The target was the bacterial NGG1p interacting factor NIF3.

Target sequence: MSRVKVVTFVPIESADKVRRALGVAGAGKIGEYSFCSYSVVGKGRFVPGANASPHIGEPGKSEVVEEERIEVVCEREDAKNVIAAMKETHPYEEVAFDIYPLFDEEDL

Starting nanobody, numbered sequentially along the chain: EVQLVESGGGLVQTGDSLRLSCAASGSNLSNILAAWFRQAPGKQRELVARVFIDGRTYYADFAKVRFTISRDTAKQTVYLQMSSLRPEDTAVYYCAVPRYRDLYWGQGTQVTVSS

Co-folded model of the target and the binder:
């Protein structure tokens, strides 16, 4: 079965609920371990457009926000549902996320 | 605001069946993920089952044969039908729903299975 890595960028204050939602949806299962993820704190940078309704900042003004880059592995067949659950808990109007395909060791 | 209320727990004997209910208010359950978790004394909370927005279900290995998750959108309720209960199923059962930029949990319902 193929796997993907889902990556999202979350303001620090919301990171725990987004991380938990990813796990509730089935991401982060590795053997007998569940709710597995990795994250790192960094800075998100953006300029909201004139028509945006930003969670943080004002339209047209450059912003720097402390965020967690959260990454988690899940089965490819579950990815749509994992992402949907993540979006339901994510604070941003436009959720930034990436989906990376992964090789399985047995296919190398 | 979403509120989740679990019910249907109680004291039962090995081999009995129970149906747990998770009633939601403040949300439509038709297009969201819902899940049941359980937590036994001294243990971590663990997944029992989930139902996805597309209707697919997933079960933990211990639940695959004996438990069924379902959703009734007319009643805004998620069910967990448990059969062939065993003492190791003794736990507080919680439902969880990610919705409206938050993750909601119910208060839990106690299930106790005596031998």
């Amino acid at each position: 079965m193929s796997r993907v890595k889902v990556v999202t960028f979350v303001p620090i204050e919301s990171a725990d609920k987004v991380r938990r939602a990813l796990g509730v949806a089935g991401a982060g299962k590795i053997g007998e371990y569940s709710f597995c993820s990795y994250s790192v704190v960094g800075k998100g940078r953006f300029v909201p457009g004139a028509n945006a309704s930003p969670h943080i900042g004002e339209p047209g003004k450059s912003e720097v926000v402390e965020e967690e880059r959260i990454e988690v592995v899940c089965e490819r067949e579950d990815a749509k549902n994992v992402i949907a659950a993540m979006k339901e808990t994510h604070p941003y109007e436009e959720v930034a996320f990436d989906i990376y395909p992964l090789f399985d060791e047995e296919d190398l | 605001e979403v509120q989740l209320v679990e019910s249907g727990g109680g004291l039962v004997q090995t081999g009995d069946s129970l149906r747990l209910s998770c009633a939601a208010s403040g949300s439509n359950l038709s297009n969201i993920l819902a899940a049941w978790f359980r937590q036994a004394p001294g243990k971590q909370r663990e997944l029992v089952a989930r139902v996805f927005i597309d209707g697919r279900t997933y079960y933990a290995d211990f639940a695959k044969v004996r438990f069924t998750i379902s959703r009734d959108t007319a009643k805004q309720t998620v069910y967990l039908q448990m059969s062939s209960l065993r003492p190791e199923d003794t736990a507080v059962y919680y439902c969880a729903v990610p919705r409206y930029r938050d993750l909601y949990w119910g208060q839990g319902t106690q299930v106790t299975v005596s031998s």

Every structure and binding outcome described here was computed rather than measured.

## Step 1: Positions 33 and 101

Asparagine in place of Leu33 in CDR1, with glutamate in place of Arg101 in CDR3, was predicted to weaken binding greatly. Leu33 had rested against target Ala25, and Arg101 had hydrogen-bonded to the backbone of target Glu88 and Pro91. The variant could not be placed reliably, leaving its contacts unknown, and the starting nanobody remained the working design.

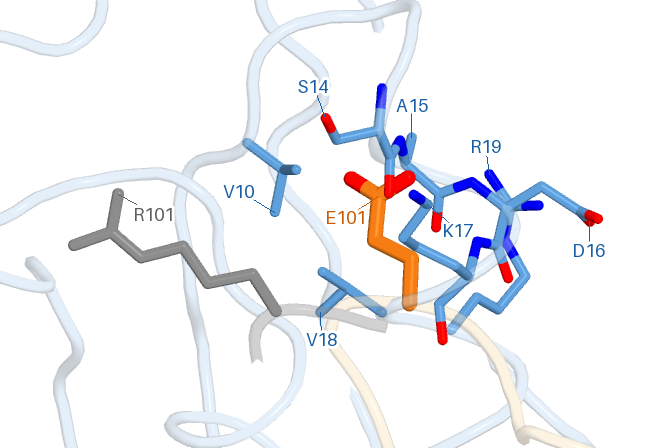
Glutamate (orange) in place of Arg101 (gray), overlaid on the earlier pose, with target residues including Asp16 and Lys17 in blue. Throughout, dashed lines are the polar contacts of just the one model drawn; the discussion ignores those that don't recur across predictions.

## Step 2: Positions 54 and 56

With asparagine in place of Asp54 and serine in place of Arg56, both in CDR2, the design ranked far worse. Asp54 had only grazed target Asn81, whereas Arg56 had formed a salt bridge with target Asp78. No dependable pose emerged to explain the loss, and both edits were dropped.

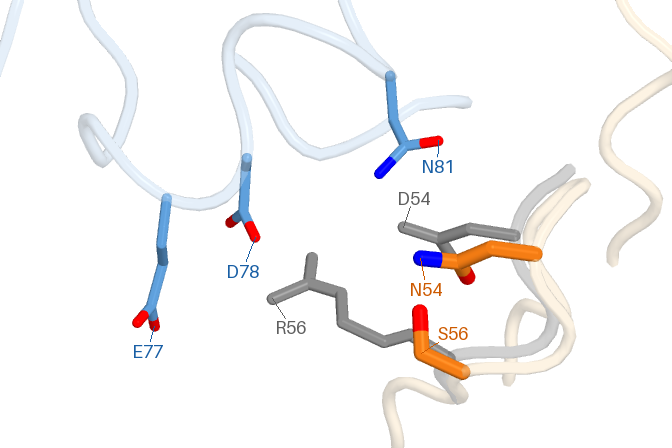
Serine in place of Arg56 and asparagine in place of Asp54, overlaid on the earlier pose beside target Glu77, Asp78 and Asn81.

## Step 3: Positions 52 and 100

Tyrosine in place of Phe52 in CDR2 and aspartate in place of Tyr100 in CDR3 increased predicted affinity, and both entered the working design. Tyr52 kept the packing against target Asn81 and added a hydrogen bond to the backbone of target Ala25, presumably through its hydroxyl. Position 100 lost its backbone hydrogen bond to target Glu88. Tyr52 therefore seemed the likelier contributor, though neither edit was tested alone.

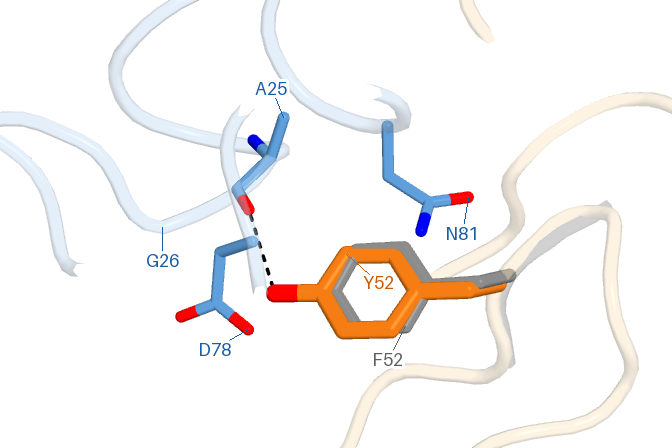
Tyrosine in place of Phe52, with target Ala25, Gly26, Asp78 and Asn81.

## Step 4: Positions 50 and 102

Serine in place of Arg50 in CDR2, with glycine in place of Asp102 in CDR3, was expected to give a much weaker binder. Arg50 had hydrogen-bonded to the backbone of target Val24 and lain against Ala25, while Asp102 had paired with target Lys17. The smaller residues probably could not span those gaps, but the pose was too uncertain to tell. Neither was kept.

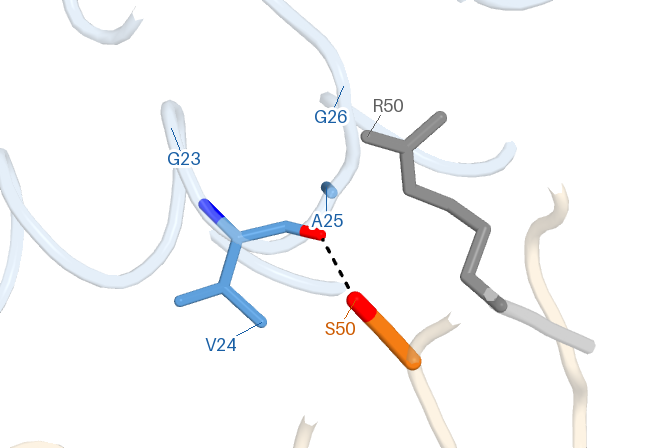
Serine in place of Arg50, with target Gly23 through Gly26.

## Step 5: Position 56

Lysine in place of Arg56 left predicted affinity about the same and was not adopted. Arginine's salt bridge to target Asp78 and hydrogen bond to the Glu77 backbone gave way to faint contact with target Glu77 and Asn81. Those bonds appeared dispensable here, perhaps because lysine still complemented the acidic patch.

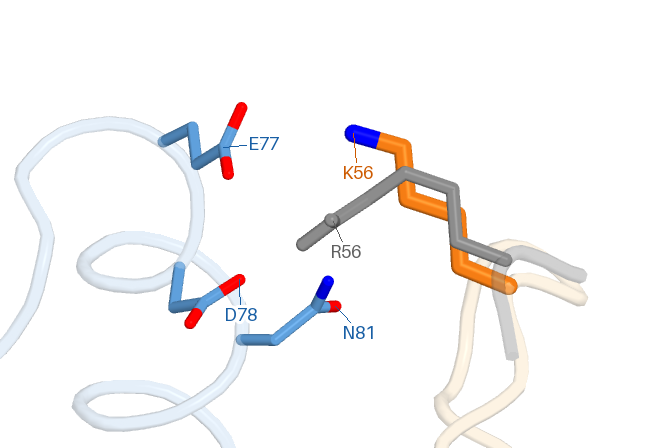
Lysine in place of Arg56, near target Glu77, Asp78 and Asn81.

## Step 6: Positions 50 and 102

Lysine in place of Arg50 and asparagine in place of Asp102 sharply decreased predicted affinity and were discarded. No reliable pose was found. Although conservative, the edits removed both the arginine that had bonded to the backbone of target Val24 and the negative charge facing target Lys17. Either loss could have mattered.

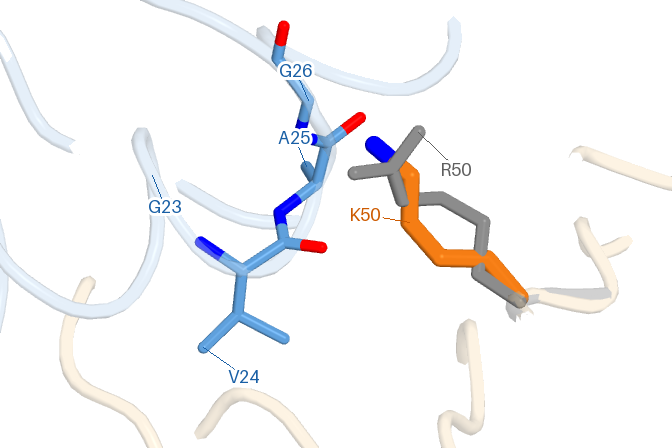
Lysine in place of Arg50, overlaid on the earlier pose beside target Val24 and Ala25.

## Step 7: Position 54

On its own, asparagine in place of Asp54 ranked worse, so aspartate stayed. Both side chains only brushed target Asn81, while binder Arg56 traded its hydrogen bond to the backbone of target Glu77 for a salt bridge with that residue. These contacts did not explain the decline.

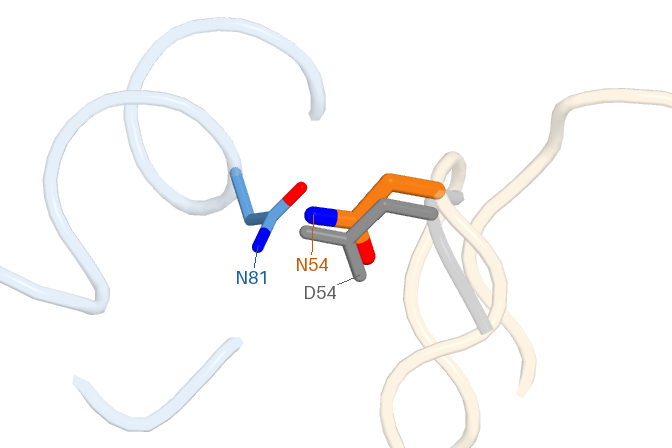
Asparagine in place of Asp54, beside target Asn81.

## Step 8: Position 58

Asparagine in place of Tyr58 in CDR2 made little difference to predicted binding and was set aside. Tyrosine had just reached target Lys29, and asparagine made no lasting contact, suggesting there was little to lose at this edge of the interface.

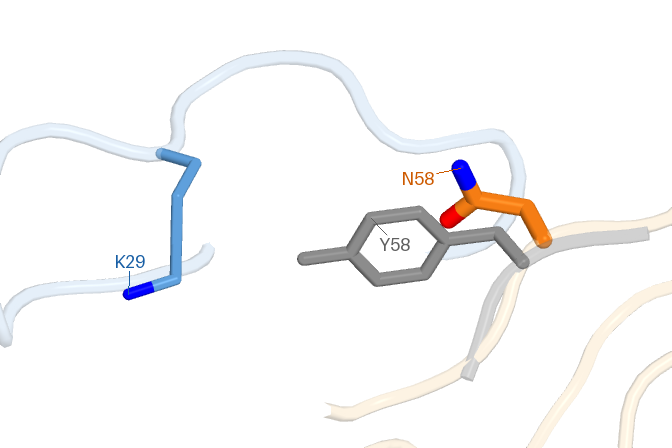
Asparagine in place of Tyr58, with target Lys29.

## Step 9: Positions 98 and 101

Isoleucine in place of Pro98 and lysine in place of Arg101 were predicted to strengthen binding, and both CDR3 edits joined the working design. Proline had packed only against target Ala85, whereas isoleucine also reached Ala21 and Glu88. Binder Ile32 gained contact with target Ala84 and Ala85, as did binder Leu33 with target Val24.

Lys101 kept a backbone hydrogen bond to target Glu88 but lacked arginine's bonds to His90 and Pro91. Binder Arg99 lost its salt bridge to target Glu88, and binder Arg50 its bond to target Val24. Broader nonpolar packing on the alanine-rich helices may have outweighed these losses, though the edits were not separated.

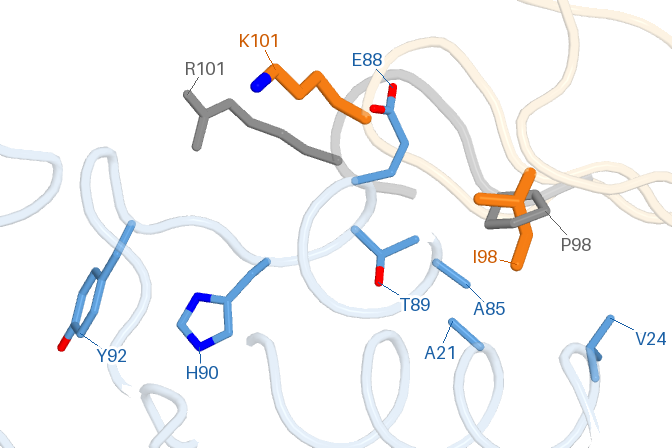
Lysine in place of Arg101 and isoleucine in place of Pro98, with target Ala21, Ala85, Glu88 and His90.

## Step 10: Positions 56 and 102

Serine in place of Arg56, with tyrosine in place of Asp102, was predicted to diminish binding markedly, and neither was retained. Ser56 hydrogen-bonded to target Asn81 instead of the Glu77 backbone, and Tyr102 leaned on target Lys17, which aspartate had only skimmed. These gains may not have repaid the loss of two other contacts, binder Asp54 with target Asn81 and binder Ile98 with target Ala85.

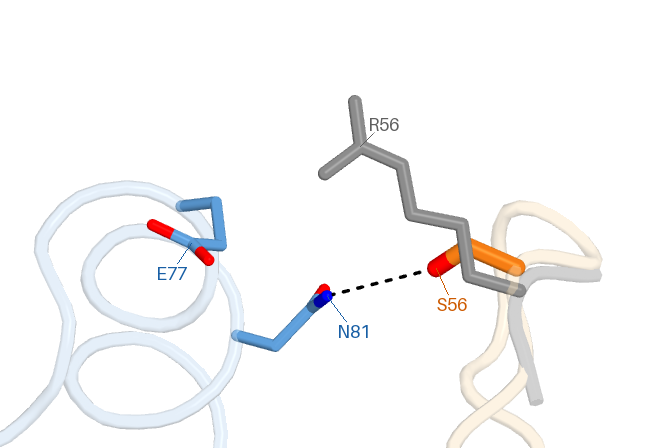
Serine in place of Arg56, with target Glu77 and Asn81.

## Step 11: Position 58

Asparagine in place of Tyr58, now alongside Ile98 and Lys101, ranked better and was carried forward. A glancing contact with target Lys29 became one with Asp78, and the hydrogen bond from binder Arg50 moved from the backbone of target Ala25 to that of Val24. The benefit may have been indirect and, given step 8, seemed to depend on the rest of the binder.

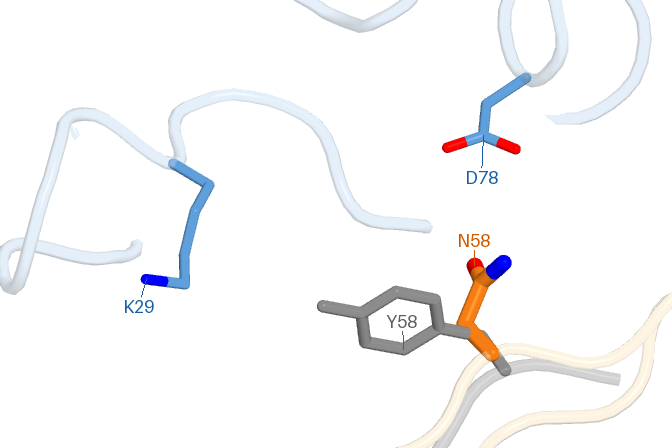
Asparagine in place of Tyr58, with target Lys29 and Asp78.

## Step 12: Position 56

With proline in place of Arg56, predicted affinity decreased, so arginine stayed. Its salt bridges to target Glu77 and Asp78 and its bond to the Glu77 backbone vanished without replacement. Since lysine had shed similar bonds harmlessly, proline's rigid backbone or lack of a polar side chain may have been the additional cost.

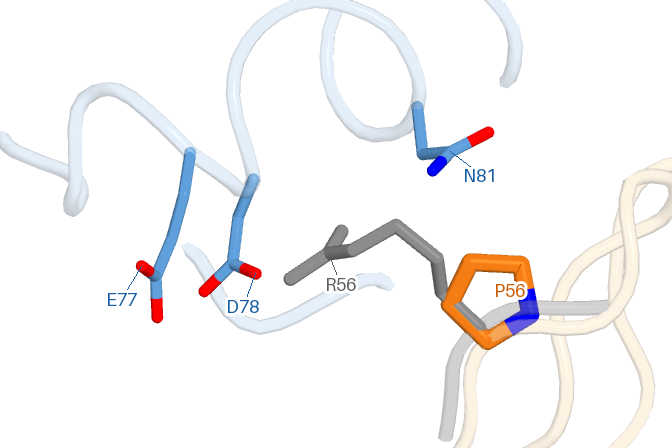
Proline in place of Arg56, near target Glu77, Asp78 and Asn81.

## Step 13: Positions 50 and 56

Isoleucine in place of Arg50 and glutamate in place of Arg56 ranked far worse and were rejected. Ile50 still touched target Ala25 but could not hydrogen-bond to Val24. Glu56 lost the bonds to target Glu77 and Asp78, plausibly through charge repulsion. Binder Asp54 also lost its bond to target Asn81.

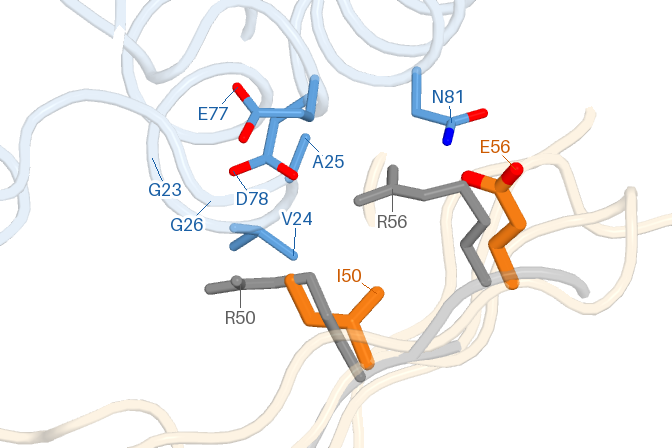
Isoleucine in place of Arg50 and glutamate in place of Arg56, with target Val24, Ala25, Glu77 and Asp78.

## Step 14: Positions 32 and 57

The variant with valine in place of Ile32 in CDR1 and isoleucine in place of Thr57 in CDR2 was expected to be a weaker binder and was dropped. Ile32 had covered target Ala84, Ala85 and Glu88, whereas valine, one carbon smaller, held no stable contact. Position 57 stayed off the target either way, making lost reach at 32 the likelier, though unproven, cause.

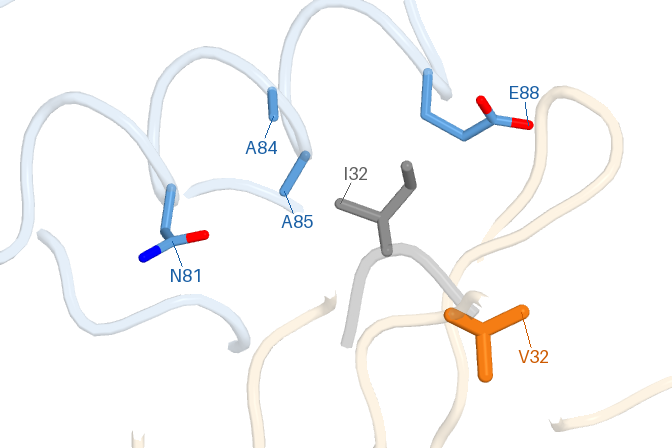
Valine in place of Ile32, with target Ala84, Ala85 and Glu88.

## Step 15: Positions 33 and 50

Phenylalanine in place of Leu33 and leucine in place of Arg50 were predicted to weaken binding severely, and neither was kept. Phe33 preserved the contacts with target Val24 and Ala25, but Leu50 lacked the hydrogen bond to the Val24 backbone. Binder Ile32 also lost its packing on the target helix, possibly displaced by the larger neighbouring ring.

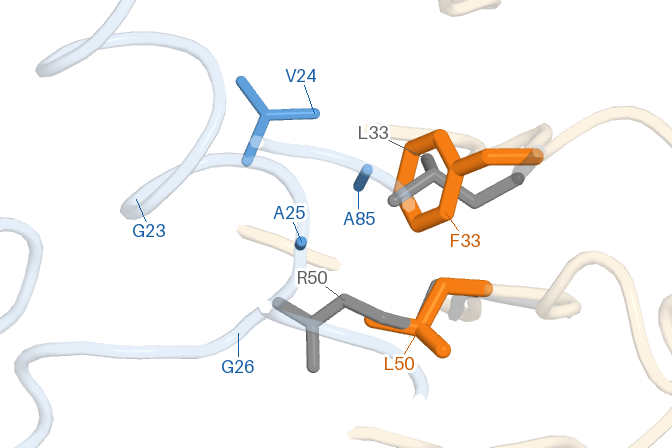
Leucine in place of Arg50 and phenylalanine in place of Leu33, with target Val24, Ala25 and Ala85.

## Step 16: Positions 32 and 50

Methionine in place of Ile32 and threonine in place of Arg50 greatly decreased predicted affinity, leaving the working design unchanged. Thr50 retained the hydrogen bond to target Val24 but not the packing against Ala25. Met32 found no steady partner, and binder Trp105 lost its packing on target Val24. The hydrogen bond alone was apparently insufficient.

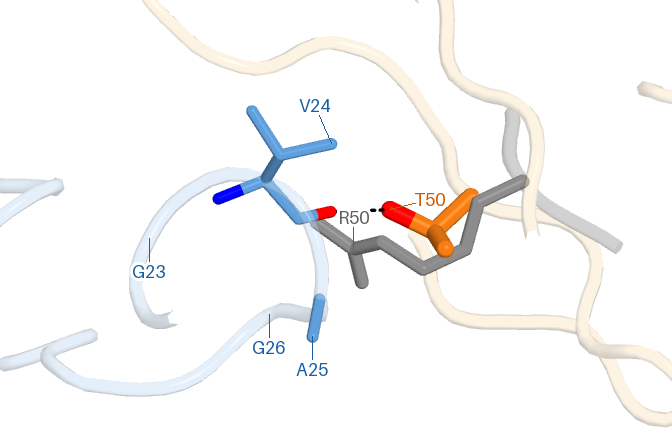
Threonine in place of Arg50, with target Gly23 through Gly26.

## Step 17: Positions 58 and 101

Aspartate in place of Asn58, with tyrosine in place of Lys101, ranked far worse and was discarded. Asp58 brought a negative charge close to target Asp78. Tyr101 kept the backbone bond to target Glu88 but lost lysine's bonds to Lys17 and His90. Both repulsion and lost bonding could have contributed.

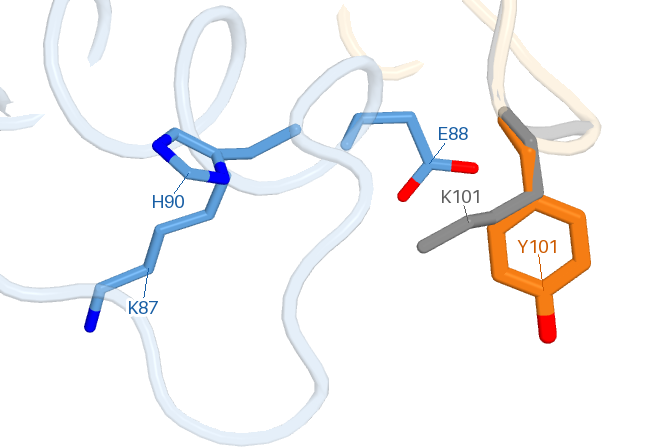
Tyrosine in place of Lys101, with target Lys87, Glu88 and His90.

## Step 18: Positions 33 and 56

Valine in place of Leu33 and histidine in place of Arg56 left predicted binding essentially level and were not adopted. Val33 kept target Ala25 but lost Val24, which binder Ile98 picked up, perhaps in compensation. His56 only grazed target Glu77 and Asp78, again suggesting that those salt bridges were optional.

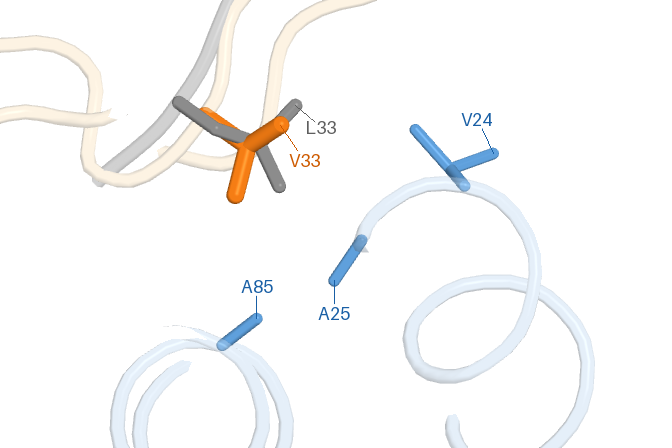
Valine in place of Leu33, with target Val24, Ala25 and Ala85.

## The resulting design

The working design from step 11 was the best overall and ranked far better than the start, with a confidently predicted interface. It carried Tyr52, Asn58, Ile98, Asp100 and Lys101.

Final sequence: EVQLVESGGGLVQTGDSLRLSCAASGSNLSNILAAWFRQAPGKQRELVARVYIDGRTNYADFAKVRFTISRDTAKQTVYLQMSSLRPEDTAVYYCAVIRDKDLYWGQGTQVTVSS

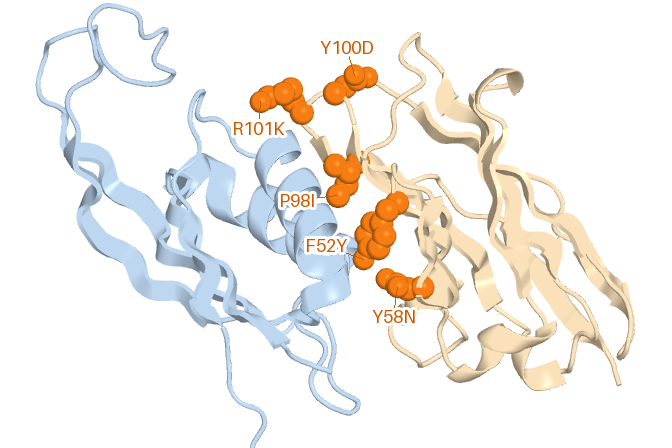
The whole final complex, with the target pale blue, the binder pale orange and the side chains that differ from the start as orange spheres.

## What the target wanted

The predictions favored nonpolar cover for the target's helices around Ala21, Val24, Ala25, Ala84 and Ala85. Binder Ile32, Leu33 and Ile98 supplied it, while Phe37, Leu103 and Trp105 gathered around target Val24. They also favored hydrogen bonds to the target backbone from binder Arg50, Tyr52 and Lys101, with the binder backbone at 100 and 101 bonding to target Glu88. Facing target Glu77 and Asp78, position 56 accepted arginine, lysine or, in a paired edit, histidine. Aspartate was preferred to asparagine at 54, and asparagine at 58 helped only once Ile98 and Lys101 were present.

The predictions argued against proline at 56. With less certainty, because these edits came in pairs, they also disfavored acidic residues at 56 or 58 near target Asp78, and replacement of binder Ile32 or Asp102. Every variant lacking Arg50 ranked far worse, so although each carried a second edit, arginine was the safest choice there.